User: A proline on slow-type myosin binding protein C sits among the aromatic side chains of a designed nanobody. What makes a better binder for this site?

Target sequence: GSSGSSGTSPPTLLTVDSVTDTTVTMRWRPPDHIGAAGLDGYVLEYCFEGTEDWIVANKDLIDKTKFTITGLPTDAKIFVRVKAVNAAGASEPKYYSQPILVKESGPSSG

Starting nanobody: QVQLQESGGGLVQPGGSLRLSCIASGRSFSDYDVGWFRQVPGKERTFVSGIRSDDDSTYYVNSVKGRFTISRDRAKNTVYLQMNSLKPEDTAVYYCAAWQRYSSRVYWGQGTQVTVSS

Reply: Every structure and outcome here is computed, so the verdicts describe how good an interface looks in prediction, without support from experiment. Numbering runs sequentially along each chain and follows no antibody scheme.

That proline is target P73, and binder F37, W99, V106 and W108 gather around it. Elsewhere, binder F47 rests on target F48 and T51, and binder R45 forms a salt bridge with target D75. Each mutant is compared with the parent sequence, meaning the best design so far.

User: In the binder's CDR3, Y102 lies against target N58 and K59, and V106 against target T22 and P73. What do Y102L and V106L do together?

Reply: The modelled interface deteriorates sharply. The nanobody has no reliable placement, so there are no new contacts to read. Losing the aromatic ring or crowding target P73 with a longer side chain could be responsible, but the effects cannot be separated.

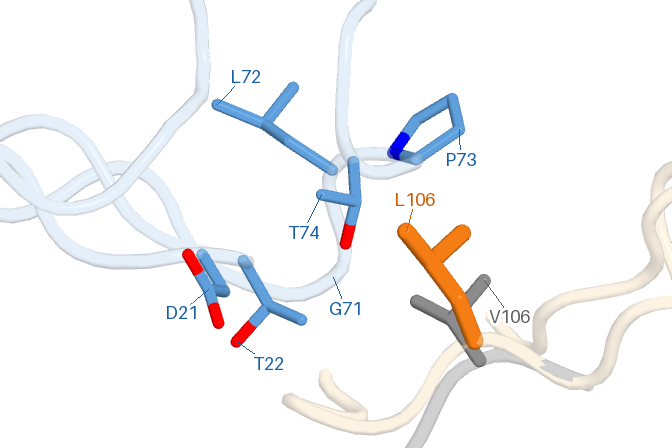
Binder V106L laid onto the parent's pose, with the old side chain gray, the new one orange and target residues, including T22, L72 and P73, blue. Throughout, dashed lines are the polar contacts of just the one model drawn; the text counts only contacts that most of the models share.

User: Binder S103, also in CDR3, shares a backbone-to-backbone hydrogen bond with target G71. What about S103V?

Reply: It is disfavored by the calculation. The hydrogen bond disappears, and the valine only grazes target T70 and G71. Its branched side chain may shift the loop's backbone out of reach.

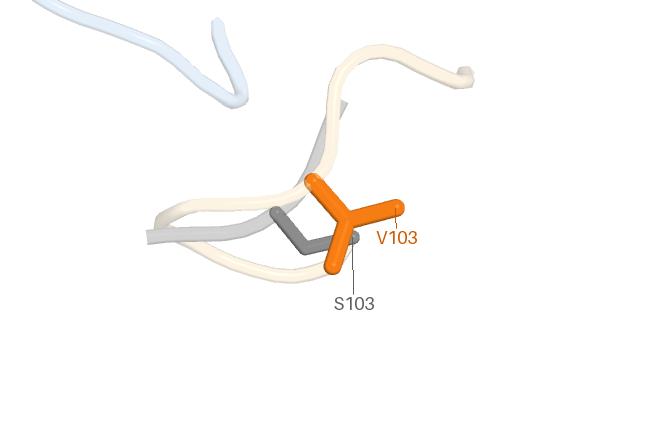
Close-up of binder S103V.

User: R101 in the same binder loop leans on target I55. How does R101L fare?

Reply: This mutant is a far poorer predicted binder, with no dependable pose. Leucine might seem a natural partner for isoleucine, but the arginine probably offers something more through its reach or polar tip.

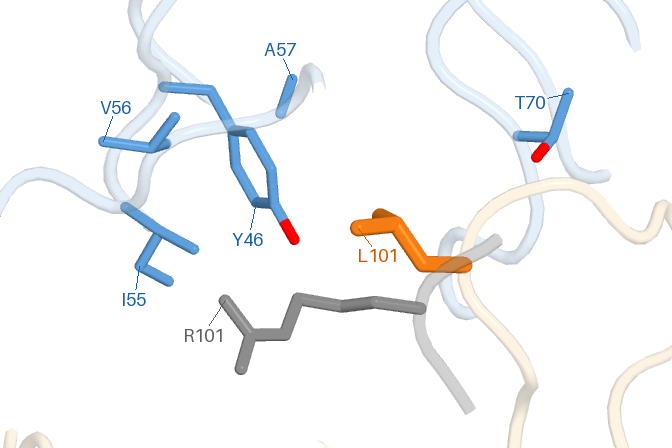
Binder R101L with target Y46, I55, V56, A57 and T70.

User: Back to binder Y102, on target N58 and K59, and binder V106, on target T22 and P73. What happens with Y102W and V106N?

Reply: The pair is predicted to stabilize the complex, and both substitutions enter the parent sequence. Binder N106 stays against target P73 and adds a hydrogen bond to the backbone of target L72. Binder W102 only brushes target T70, while the backbone of binder R101 gains a hydrogen bond to that threonine. A small amide plausibly suits the exposed backbone of this target loop, though neither substitution can take the credit alone.

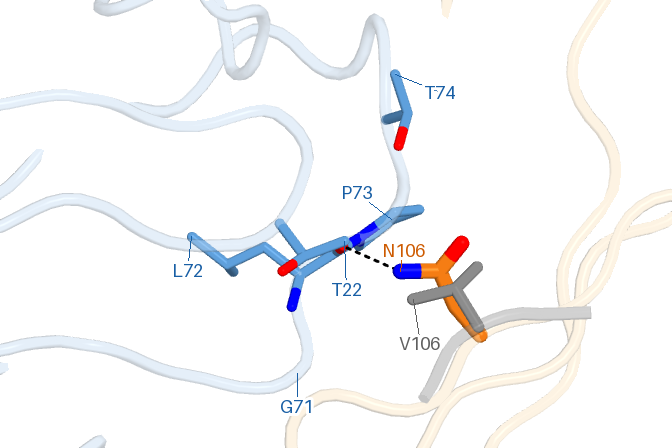
Binder V106N with target T22, G71, L72, P73 and T74.

User: In this parent sequence, Y59 of the binder's CDR2 contacts target F48, D53 and I55. What does Y59I do?

Reply: The modelled interface improves greatly, and I59 is carried forward. It nestles against target T51, D53 and I55. A compact hydrophobic side chain probably fits this patch better than a long aromatic one, which may also let neighboring parts of the interface settle.

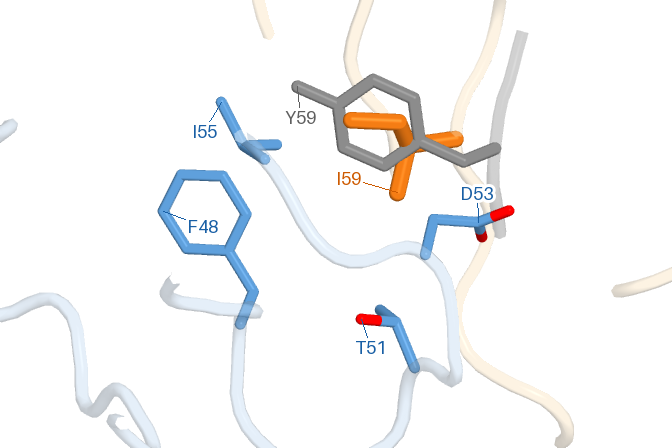
Binder Y59I with target F48, T51, D53 and I55.

User: Binder S103 now only skims target G71, and binder S104 has little contact with target T22. What about S103Q with S104R?

Reply: Together they are expected to hurt. Binder Q103 makes a backbone-to-backbone hydrogen bond with target G71, and binder R104 lies on target T23. These added contacts do not explain the loss, although restraining long, flexible side chains may carry a cost.

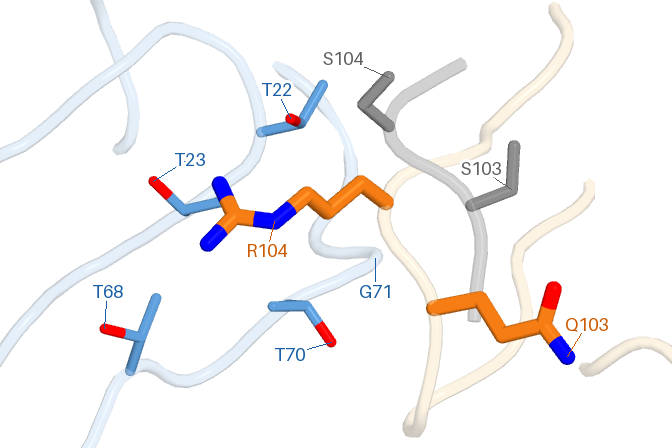
Binder S103Q and S104R with target T22, T23, T68, T70 and G71.

User: Binder R101 now hydrogen bonds to the backbone of target V56, while its own backbone bonds to target T70. How does R101P compare?

Reply: It is a poorer predicted binder. Proline keeps the bond to target T70 but loses the one to V56. As with the earlier leucine, this suggests that a nonpolar side chain cannot replace arginine's long hydrogen bond donor.

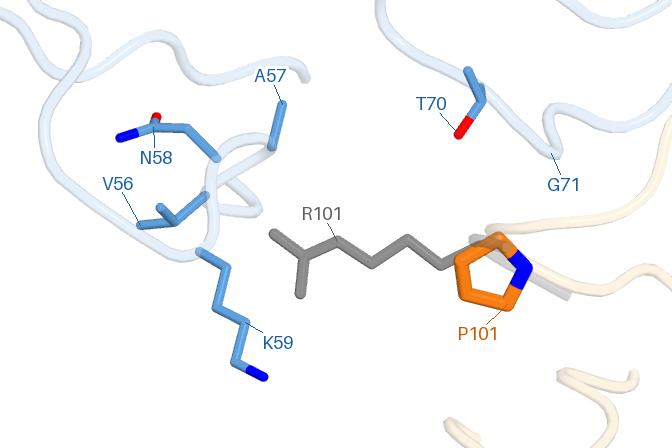
Binder R101P with target V56, A57, N58, K59, T70 and G71.

User: Binder R52 in CDR2 just reaches target I55, and binder W102 now rests on target K59. What comes of R52H with W102Y?

Reply: The calculation disfavors the combination. Binder H52 sits more closely against target I55, while Y102 makes only glancing contact with target K59 and T70. The smaller ring may cover the lysine less well, but removing the arginine could matter just as much.

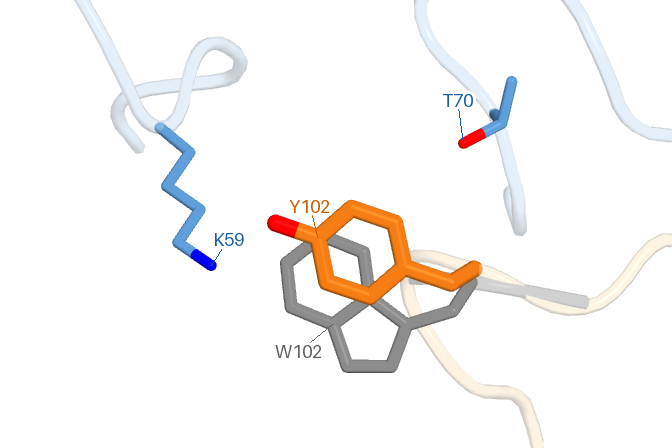
Binder W102Y with target K59 and T70.

User: Binder N106 currently hydrogen bonds to the backbone of target L72 and T74, and to the T74 side chain. What about N106Y?

Reply: It is predicted to destabilize the complex severely, and no trustworthy pose emerges. Tyrosine is probably too bulky for this spot, and its distant hydroxyl is unlikely to reproduce the short amide's hydrogen bonds.

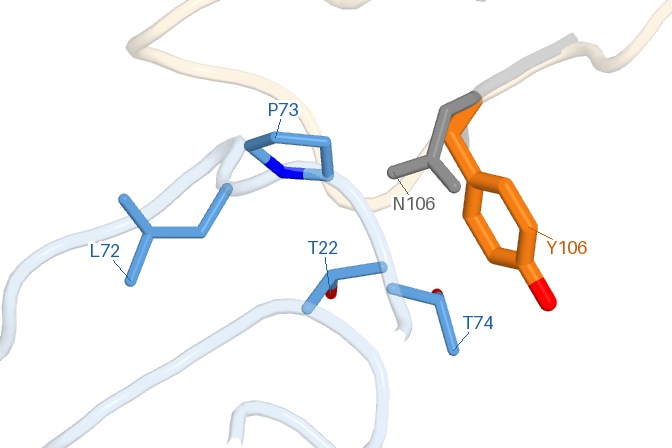
Binder N106Y laid onto the parent's pose, with target T22, L72, P73 and T74.

User: What if binder R52, with its light touch on target I55, changes alone, as R52I?

Reply: The modelled interface deteriorates badly. Isoleucine has the same marginal contact with target I55, so the contacts leave this result unexplained.

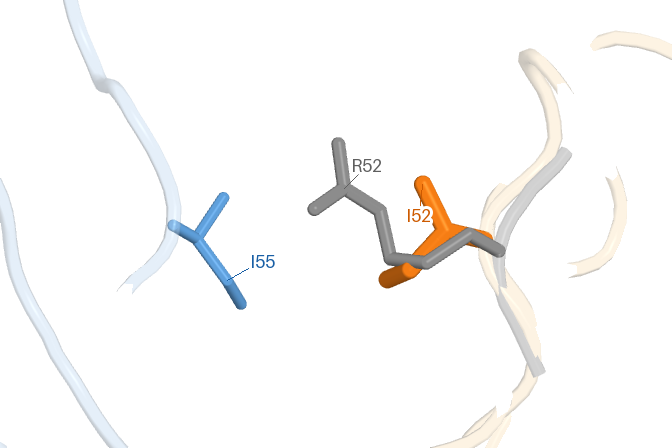
Binder R52I with target I55.

User: Binder I59 sits against target T51, D53 and I55. What does I59D do?

Reply: It is strongly disfavored by the calculation. The packing is lost, and the new carboxylate lies close to target D53. Repulsion between the negative charges probably compounds the loss of hydrophobic contact.

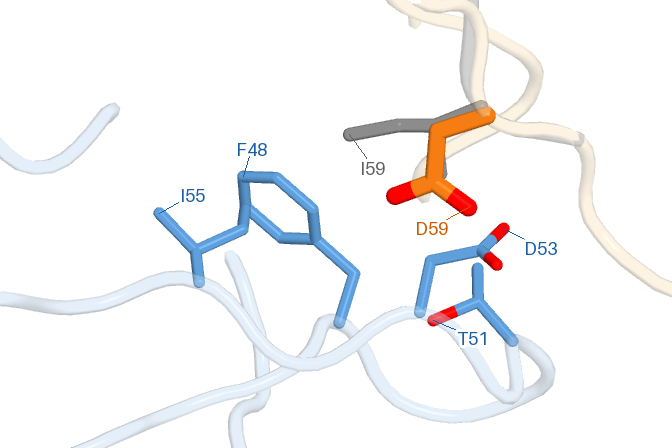
Binder I59D with target F48, T51, D53 and I55.

User: Binder S104 hardly meets target T22. How does S104P fare?

Reply: The modelled interface is about as good as before, and the parent sequence keeps serine. The proline's backbone forms a hydrogen bond with target T22. The loop seems to tolerate the rigid ring without gaining from that bond.

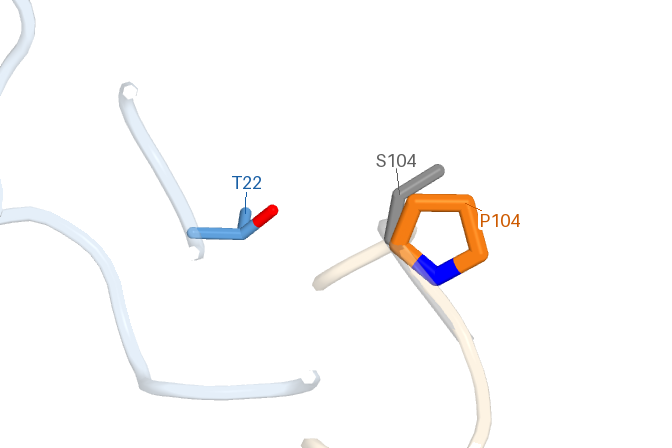
Binder S104P with target T22.

User: And S103D, where the binder's serine just skims target G71?

Reply: It is expected neither to help nor to hurt, and it is not carried forward. Aspartate keeps the same faint contact with target G71, so its charge probably faces solvent.

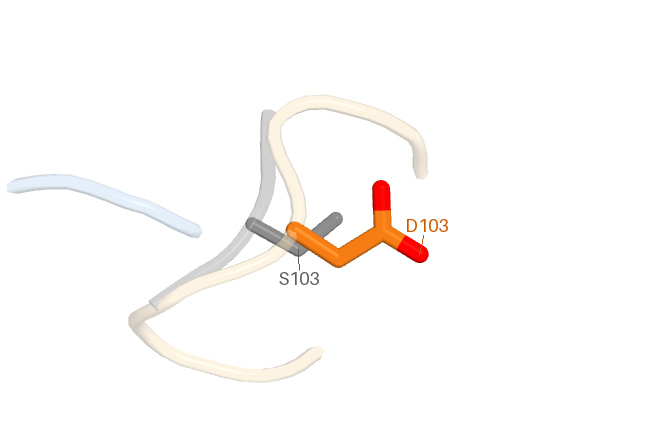
Close-up of binder S103D.

User: Returning to binder R52, at the fringe of target I55, what happens with R52L?

Reply: The mutant is a much poorer predicted binder, even though leucine settles against target I55. Every replacement tried here removes the arginine's long, charged side chain and fares worse, although histidine comes with a second substitution. Arginine may complement the acidic stretch at target E52 and D53 or support the binder's own loops, but its contacts establish neither.

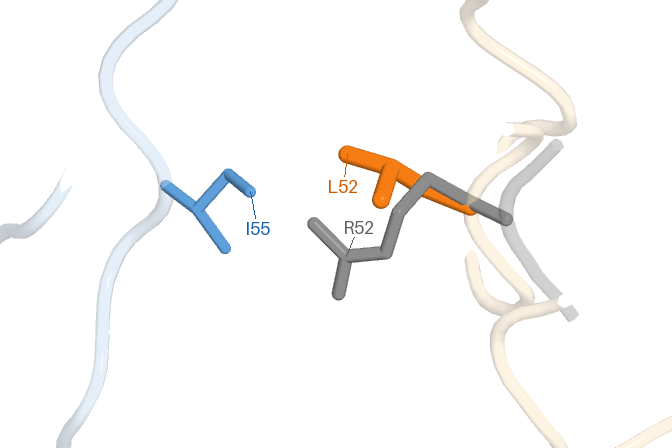
Binder R52L with target I55.

User: Binder S104 still only grazes target T22. What does S104A do?

Reply: The calculation has no real preference, so serine stays. Like proline, alanine gains a hydrogen bond from its backbone to target T22 without a clear benefit. The serine's hydroxyl therefore seems dispensable.

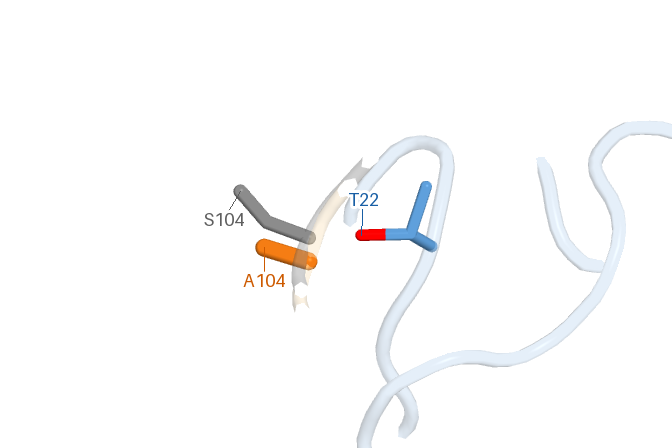
Binder S104A with target T22.

User: What about I59K, replacing the binder isoleucine that lies on target T51, D53 and I55?

Reply: It is expected to hurt a great deal. The nanobody cannot be placed with confidence, so nothing supports a salt bridge to target D53. Since both charges fare badly here, the patch probably rewards hydrophobic fit more than charge pairing.

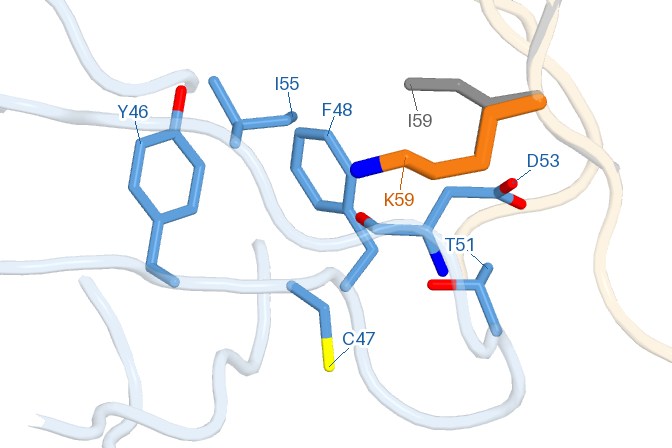
Binder I59K laid onto the parent's pose, with target F48, T51, D53 and I55.

User: Which design comes out best overall?

Reply: The one carrying Y59I, Y102W and V106N. It is a far better predicted binder than the starting nanobody, and its interface is modelled with confidence.

Final nanobody: QVQLQESGGGLVQPGGSLRLSCIASGRSFSDYDVGWFRQVPGKERTFVSGIRSDDDSTIYVNSVKGRFTISRDRAKNTVYLQMNSLKPEDTAVYYCAAWQRWSSRNYWGQGTQVTVSS

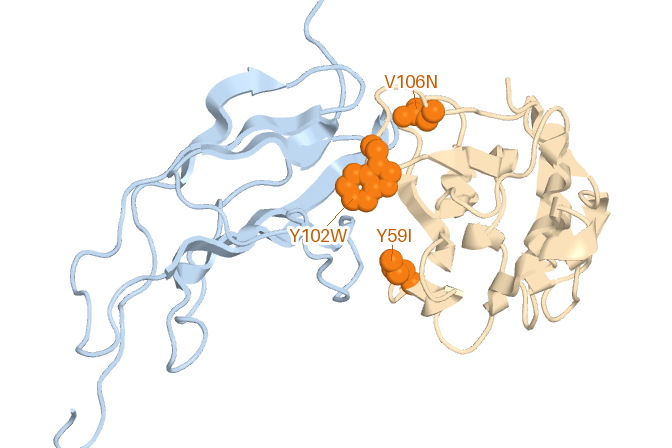
The whole final complex, with the target pale blue, the binder pale orange and the side chains from Y59I, Y102W and V106N as orange spheres.

User: What does this target want from a binder?

Reply: The predictions favor a compact hydrophobic side chain at binder position 59, against target T51, D53 and I55, and an arginine at binder position 101 that reaches the backbone of target V56. They also favor a small amide at binder position 106, bonding to target L72 and T74, together with a tryptophan at binder position 102 over target K59, though the tryptophan's own contribution is never isolated. Binder R52 appears worth keeping despite its slight contact.

The rest of the modelled interface comes from positions that no mutant tests. Binder F37 and W99 cover target P73, binder F47 and W99 meet target F48, and binder W108 lies on target T74. Binder V61 and N62 hold target G50, while binder E44 and R45 form salt bridges with target K77 and D75, respectively.

The calculation argues against a charge at binder position 59, a bulky ring at 106, and nonpolar replacements for binder R52 or R101. Binder positions 103 and 104 accept some small side chains without gain, but valine at 103, or long side chains at both, is expected to hurt.